Mutating a minibinder against the translation inhibitor RaiA

The starting design was an 87-residue minibinder that lay edge to edge with a β-strand of its target, the ribosome-associated translation inhibitor RaiA from Planctomycetia. All structures and binding outcomes here were computed, and none was measured in an assay.

Target sequence: MDMQITFSVRRGSVSNLTTEKMQAKIEKLQKFYERISSVEVTIDLEDRENPALTLLLKAEPKKEFVVQAQSGELFASLDESLKKMEQQLKKYKEKLTDTRPEQK

Starting design: MIEIKKGKKLYIYNEDTNKLTEYEIEEVEEENGSYILDVKSKKGKPVTVDFPKSKLTKDPDIKKKLLKNPEAAKPVKMGNLYIFLER

This is the structural model for those sequences.
């Protein structure tokens, strides 16, 4: 399943190269849960040296996750938000399979 | 003082759709300076919200402000979402 990744930038802009690099990192979330339908990324550049990053992730069948990080420059905040999301996806996947936390 | 615990209500306003949805808190965790809330709507839609504790508003009448003027309260803002916590 291909996830749709969208970017919304507030109070500034980012280059296409930057969003391509961010997209590549975000796509790795599928390793932790395959049924991700979309990830909406909001980048708030009010503090351009420490932007706030919000990820809104929609997972099948009807789960949503919203995480926020502001832990340094853009890619530091992205990495922190991805760690938060990874943890939540692993926890959710275990809840869905209830009886088989290690397989399938 | 706002108290976050299982059974309390949480409201999410989406500024892009202008929709306000009520959720009930089913689980609360605190990790690395953040609140992690598992909530579920009346229709059973589950949402997990993870935000820094420092963003929590101190407004004691947050529910009343939400009903009359949702922008008057100082909710936790997460992208296009405003999150209001019941006392």
């Amino acid at each position: 399943m291909d996830m749709q990744i969208t970017f919304s930038v507030r109070r500034g802009s980012v280059s296409n190269l930057t969003t391509e690099k961010m997209q590549a990192k975000i796509e790795k979330l599928q390793k932790f849960y395959e049924r991700i339908s979309s990830v909406e990324v909001t980048i708030d550049l009010e503090d351009r040296e420490n932007p706030a990053l919000t990820l809104l992730l929609k997972a099948e069948p009807k789960k949503e996750f919203v995480v926020q990080a502001q832990s340094g420059e853009l890619f530091a905040s992205l990495d922190e938000s991805l760690k938060k999301m990874e943890q939540q996806l692993k926890k959710y996947k275990e809840k869905l399979t209830d009886t088989r936390p290690e397989q399938k | 003082m706002i108290e976050i615990k299982k059974g309390k209500k949480l409201y999410i306003y989406n500024e892009d759709t202008n929709k306000l949805t009520e959720y009930e808190i089913e689980e609360v965790e605190e990790e690395n300076g953040s609140y992690i809330l598992d909530v579920k709507s009346k229709k059973g839609k589950p949402v997990t919200v993870d935000f820094p504790k420092s963003k929590l508003t101190k407004d004691p009448d947050i529910k009343k402000k939400l009903l009359k003027n949702p922008e008057a309260a100082k909710p936790v803002k997460m992208g296009n979402l405003y999150i209001f916590l019941e006392r």

The binder's fourth strand paired with target Glu64, Val66 and Gln68 through the backbones of Pro46, Thr48 and Asp50. On one side, binder Met78 and Leu81 covered target Val66. On the other, binder Glu29, Ser34 and Asp50 reached lysines on a target helix. Each round mutated the best design so far, called the template. Below, residues belong to the binder unless marked as the target's.

1. The first round combined p.Glu15Asp, p.Glu31Pro and p.Val47Ile. Glu15 had formed a salt bridge with target Arg10, Glu31 had grazed target Gln87, and Val47 had rested on target Glu64. The result was a predicted loss. Ile47 kept its contact, but Asp15 and Pro31 held none. Aspartate may have been too short for the bridge, and proline may have disturbed the second strand.

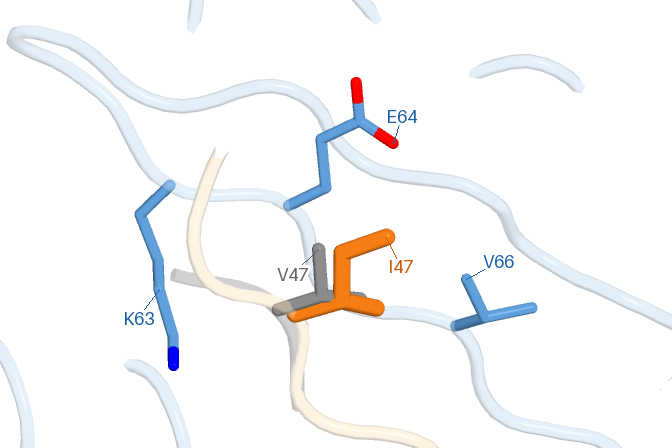
The p.Val47Ile site, with the old side chain gray, the new one orange, and target Lys63, Glu64 and Val66 blue. Each close-up shows one of several predicted models, with close polar atoms joined by dashes; only those that persist from model to model count as bonds in the text.

2. Next came p.Val47Arg and p.Thr48Asp in the pairing strand. Val47 had touched target Glu64, while Thr48 had hydrogen-bonded to target Lys63 and leaned on target Phe65 and Gln88. A large predicted loss followed. The binder could not be placed reliably, perhaps because two strand-favoring, β-branched residues had given way to charges.

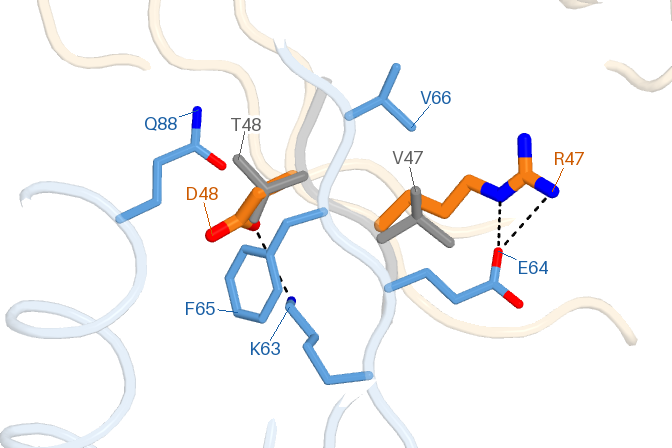
The p.Thr48Asp and p.Val47Arg sites beside target Lys63 through Val66 and Gln88.

3. The mutations p.Glu31Gln and p.Met78Leu changed a light contact with target Gln87 and a side chain spanning target Val66, Val67 and Gln68. They gave a predicted loss. Gln31 behaved much as before, but Leu78 missed target Val67, suggesting that a branched chain followed this surface less well than flexible methionine.

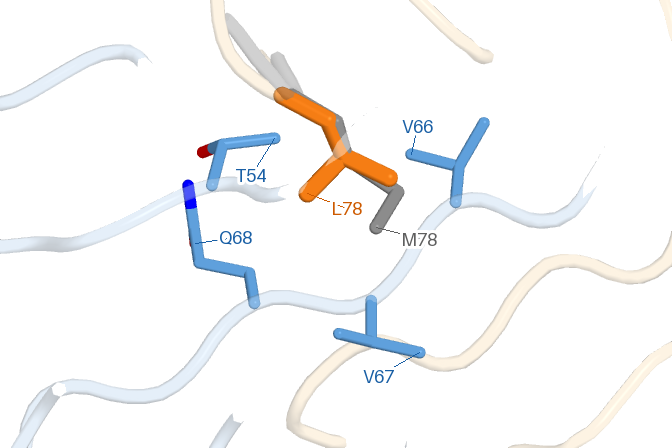
The p.Met78Leu site with target Thr54, Val66, Val67 and Gln68.

4. This round made p.Lys45Asn, p.Thr48Phe and p.Lys55Gln. Lys45 had paired with target Glu64, Thr48 had bonded to target Lys63, and Lys55 had brushed target Gln68. The predicted loss was large. Phe48 kept the strand pairing, but those three contacts went, as did Ser34's bond to target Lys84 and Asp50's backbone bond to target Gln68. A new bridge from Asp38 to target Lys63 apparently could not replace so much polar contact.

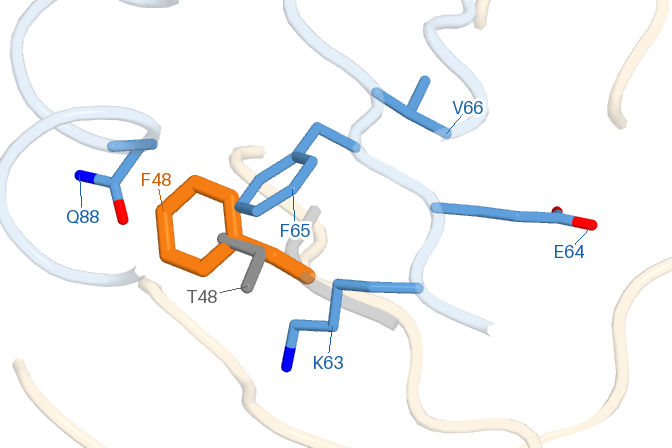
The p.Thr48Phe site near target Lys63, Phe65 and Gln88.

5. With p.Asp50Glu and p.Met78Asp, the changes fell on a salt bridge to target Lys84 and the cover over target Val66 through Gln68. A predicted loss resulted. Glu50 traded its bridge for a hydrogen bond to target Gln88, Asp78 only skimmed target Arg11, and Lys77 and Gly79 lost their backbone hydrogen bonds. A short, charged side chain probably suited the valine patch poorly.

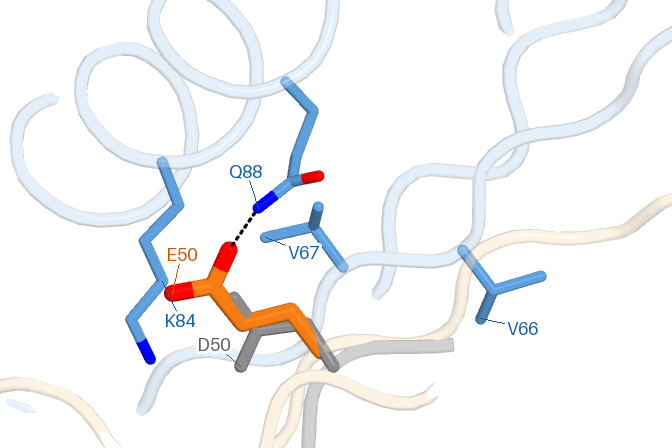
The p.Asp50Glu site with target Val66, Val67, Lys84 and Gln88.

6. Here p.Glu29Asp and p.Asp50Asn altered the partners of target Lys91 and Lys84, and p.Gly79Arg replaced a loop glycine whose backbone bonded to target Thr54. The outcome was a predicted loss. Asn50 still hydrogen-bonded to its lysine, but Asp29 lost contact, the loop's bond disappeared, and Met78 left target Val66 and Gln68. Arginine's bulk may have displaced the loop.

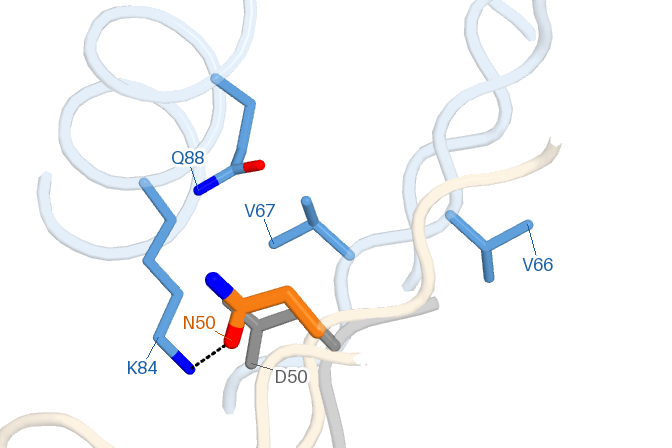
The p.Asp50Asn site with target Val66, Val67, Lys84 and Gln88.

7. The pair p.Val49Ser and p.Met78Ala shrank two residues at target Val66, which Val49 had touched lightly and Met78 more fully. It brought a large predicted loss. No dependable bound arrangement emerged, possibly because too much nonpolar surface had been removed beside the paired strands.

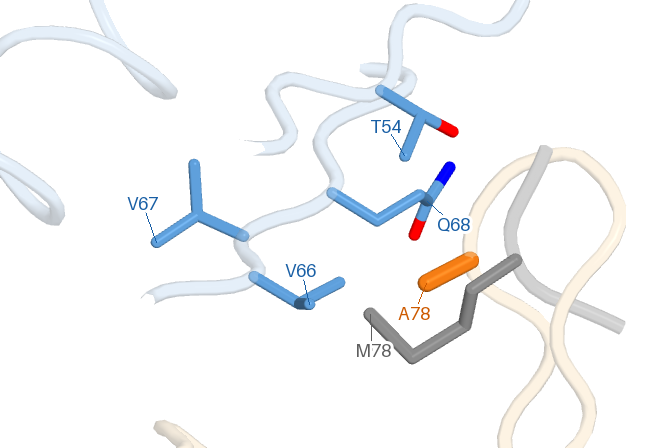
The p.Met78Ala site with target Thr54, Val66, Val67 and Gln68.

8. Then came p.Thr48Lys, p.Asp61Arg and p.Asn80Ala. Thr48 had bonded to target Lys63, Asp61 in the binder's helix had no steady partner, and Asn80 had grazed target Arg10. This was a large predicted loss. Lys48 kept the strand pairing and bonded to target Gln88 instead. Added positive charge near target lysines may have hurt, though the contacts hardly explain the size of the drop.

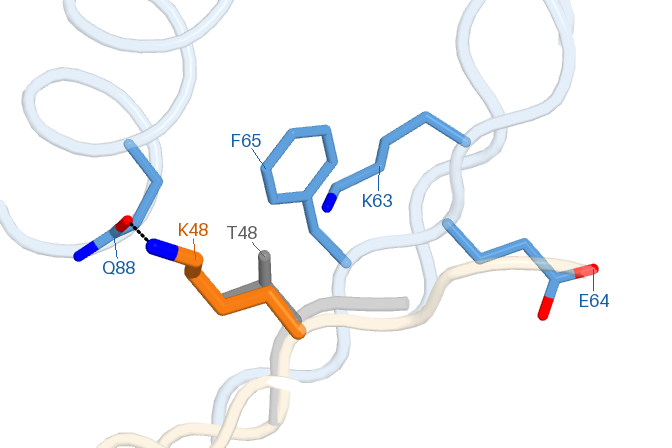
The p.Thr48Lys site among target Lys63, Glu64, Phe65 and Gln88.

9. The mutations p.Glu29Asp and p.Val49Ala shortened the partner of target Lys91 and a marginal neighbor of target Val66. The design showed a predicted loss. The salt bridge vanished, Met78 slipped off target Val66, and Lys77 and Gly79 lost their backbone bonds. New packing by Phe51 and Asn80 suggested a shifted fit that did not compensate.

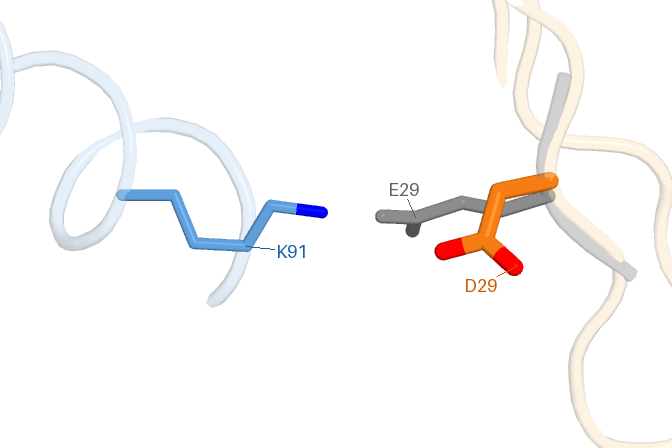
The p.Glu29Asp site opposite target Lys91.

10. This round joined p.Ser34Gly, p.Asp38Val and p.Thr48Leu. Ser34 and Thr48 had bonded to target Lys84 and Lys63, respectively, and Asp38 had lain just within reach of target Lys63, Lys91 and Lys95. There was a large predicted loss. The binding position became uncertain, plausibly because all three mutations removed oxygen atoms facing lysines.

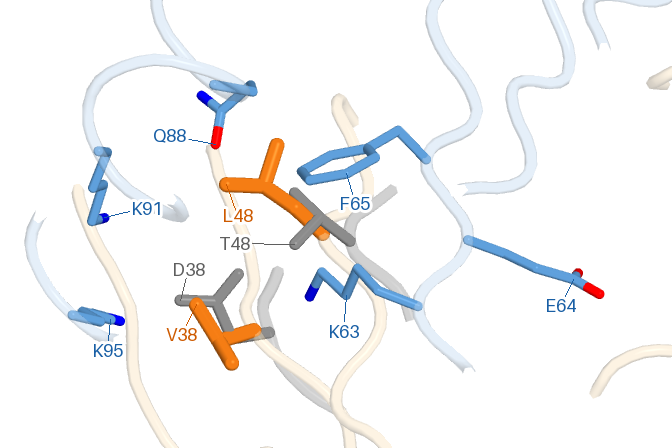
The p.Thr48Leu and p.Asp38Val variant laid onto the template's pose, near target Lys63, Phe65, Gln88, Lys91 and Lys95.

11. In p.Glu27Tyr, p.Glu31Ala and p.Met78Val, the old glutamates had skirted the target helix, Glu27 at target Lys91 and Lys95 and Glu31 at target Gln87. Met78 had spanned target Val66 through Gln68. A large predicted loss ensued. Tyr27 and Ala31 made no lasting contact, and Val78 reached only target Thr54 and Val66. Weaker charge attraction and shorter reach may both have contributed.

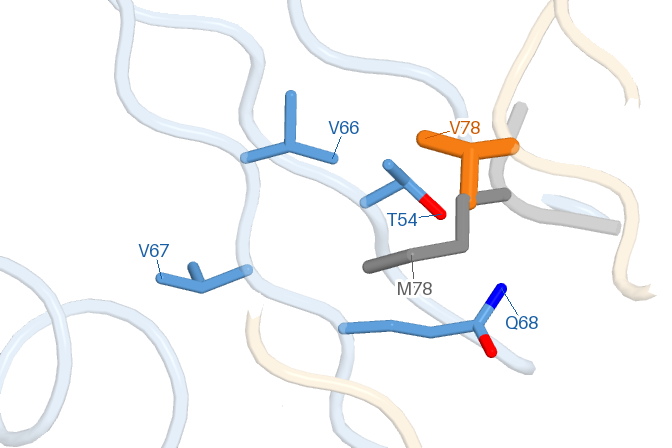
The p.Met78Val site with target Thr54, Val66, Val67 and Gln68.

12. The set p.Thr48Ser, p.Lys77Val and p.Met78Tyr changed the threonine against target Lys63, Phe65 and Gln88, a lysine with a backbone bond to target Gln68, and the methionine over the target valines. It produced a predicted loss. The hydrogen bonds survived, but Ser48 no longer met target Gln88, and Tyr78 exchanged target Val67 for target Thr54. Poorer packing was a likely cause.

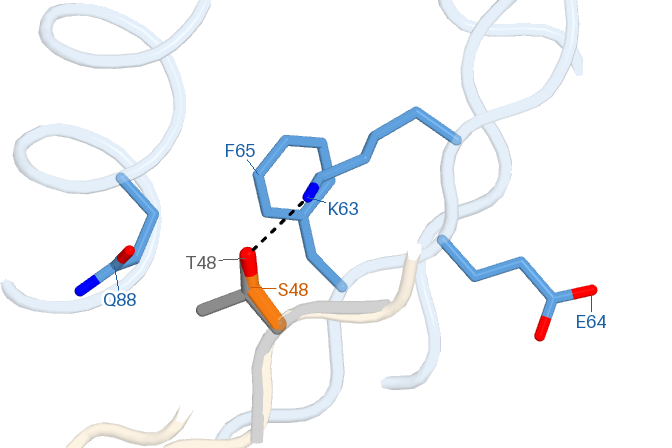
The p.Thr48Ser site among target Lys63, Glu64, Phe65 and Gln88.

13. Here p.Thr48Ser accompanied p.Gly79Phe, at positions that had packed against target Gln88 and bonded to target Thr54, respectively. The pair gave a predicted loss. Both contacts went. Phe79 found target Asp44, Ala52, Leu53 and Gln68, but Lys77 lost its backbone bond and Met78 much of its packing, as though the ring had pushed its neighbors away.

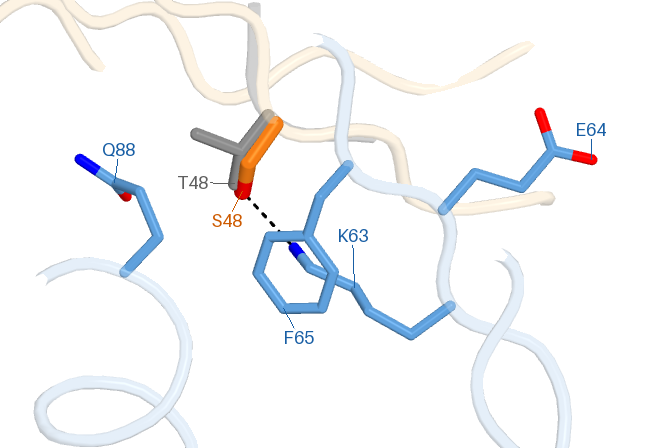
The p.Thr48Ser site in this variant, with target Lys63, Glu64, Phe65 and Gln88.

14. The mutations p.Thr21Ser and p.Pro75Ile lay in the second and fifth strands, where neither old residue had steady target contact. They yielded a predicted gain and were carried forward. Neither new residue engaged the target, although Val49 now settled against target Val66. Replacing proline may have regularized the strand leading to Met78, but the two mutations were not tested separately.

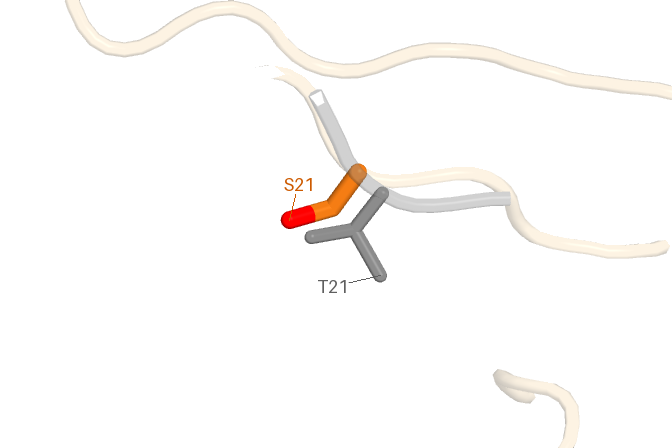
The p.Thr21Ser site, with no target residue close enough to draw.

15. The new template received p.Lys45Asp, p.Pro46Lys and p.Asp50Asn. Lys45 and Asp50 had bridged to target Glu64 and Lys84, and Pro46 had rested on target Lys62 and Lys63. Predicted binding was essentially unchanged, so the template stayed. Both bridges went, but Asn50 hydrogen-bonded to target Lys84, and Lys46 and Lys43 gained backbone bonds to target Lys62. Longer strand pairing may have offset the lost charge pairs.

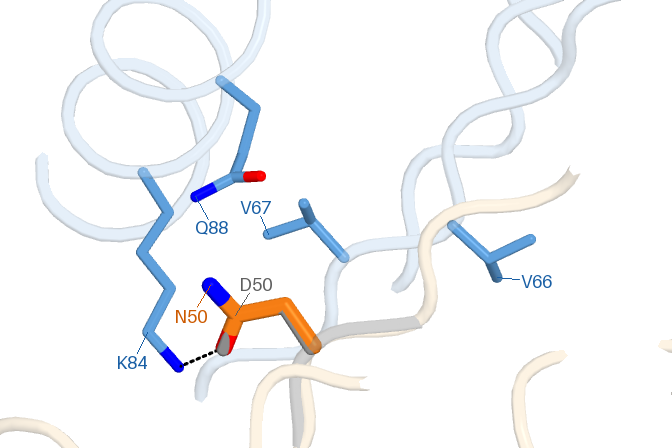
The p.Asp50Asn site beside target Val66, Val67, Lys84 and Gln88.

16. Next were p.Asp50Glu, p.Lys74Phe and p.Gly79Lys. Asp50 had bridged to target Lys84, Lys74 had no steady partner, and Gly79 had bonded to target Thr54. The round ended in a large predicted loss. Glu50 again gave up the bridge for target Gln88, Phe74 stayed uninvolved, and Lys79 lay against target Arg10 without the old bond. Lys77 and Met78 each lost a contact with the target strand, so loop displacement probably contributed.

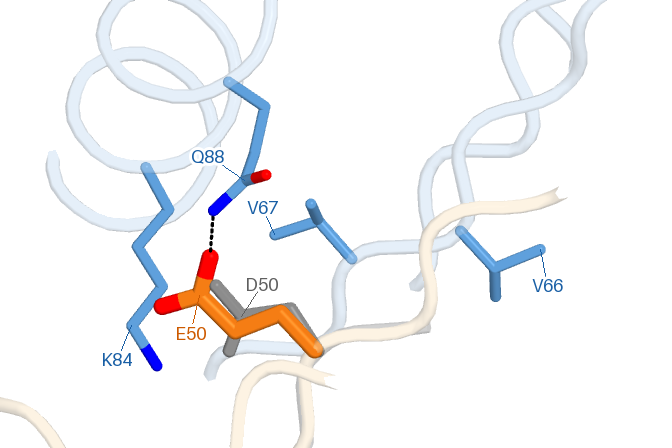
The p.Asp50Glu site beside target Val66, Val67, Lys84 and Gln88.

17. This round combined p.Lys43Glu, p.Pro46Lys and p.Pro52Leu. Lys43 had no stable contact, Pro46 had touched target Lys62 and Lys63, and Pro52 had lain against target Gln68. A predicted gain made this the template. Glu43 and Lys46 formed backbone bonds to target Lys62, Leu52 added one to target Gln68, and Glu27 bridged to target Lys95, though Val49 eased off target Val66. Proline lacks a backbone NH, so replacing it near both ends of the strand plausibly extended the pairing.

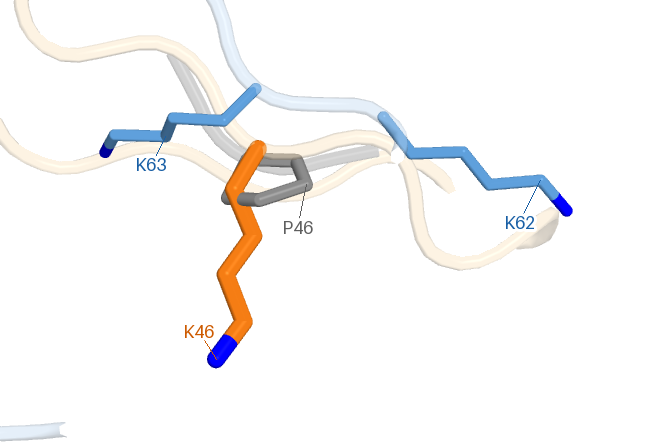
The p.Pro46Lys site beside target Lys62 and Lys63.

18. The mutations p.Gly44Glu, p.Thr48Trp and p.Leu81Tyr changed residues that had, respectively, grazed target Lys62, bonded to target Lys63 and covered target Val66. The prediction came out about level, and they were not kept. Glu44 stayed peripheral, Trp48 retained pairing and packing without the side-chain bond, and Tyr81 added contact with target Leu56 and a bond to target Glu64. Those additions may have balanced the links that Glu27, Glu29 and Ser34 lost with the target helix.

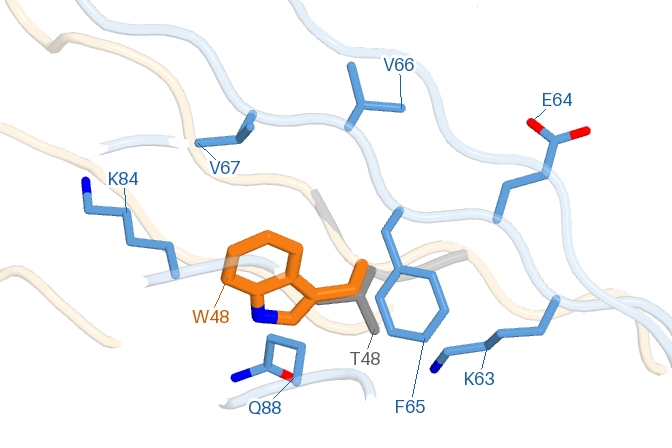
The p.Thr48Trp site with target Lys63 through Val67, Lys84 and Gln88.

The best design overall came from round 17 and carried p.Thr21Ser, p.Lys43Glu, p.Pro46Lys, p.Pro52Leu and p.Pro75Ile. It was a predicted gain over the start, with a confidently modelled interface.

Final design: MIEIKKGKKLYIYNEDTNKLSEYEIEEVEEENGSYILDVKSKEGKKVTVDFLKSKLTKDPDIKKKLLKNPEAAKIVKMGNLYIFLER

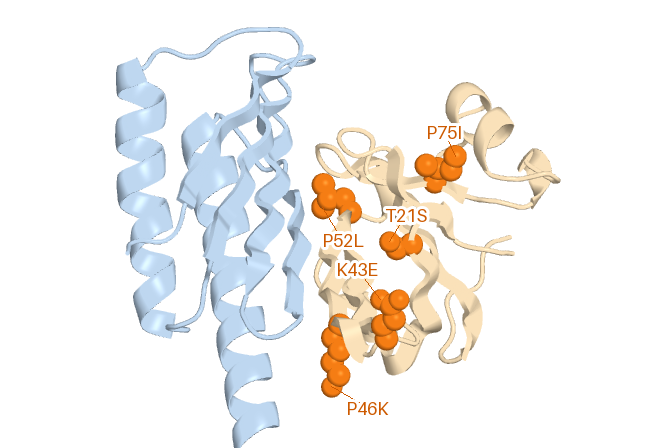
The final complex, with the target pale blue, the binder pale orange and side chains that differ from the start as orange spheres.

For this target, the predictions favor a binder strand that pairs along target Lys62 through Gln68, using positions 46, 48 and 50 with support from 43 and 52. Both gains replaced strand prolines, alongside other mutations, and left the central side chains alone. Threonine suited position 48, offering a hydroxyl for target Lys63 and compact packing against target Phe65 and Gln88, although tryptophan was tolerated in one combination. Position 50 favored a short polar partner for target Lys84: aspartate, or possibly asparagine.

Beside that strand, the predictions favor flexible, nonpolar Met78 over the target valines, Gly79 close to target Thr54, and a hydrophobic side chain at 81. Facing target Lys91 and Lys95, they favor acidic residues at 27, 29 and 38, with glutamate's reach at 29. They argue against charge at 48, a smaller residue at 49, glutamate at 50, replacing Met78 and adding bulk at 79. Because every round changed several residues, these preferences are inferences from recurring patterns.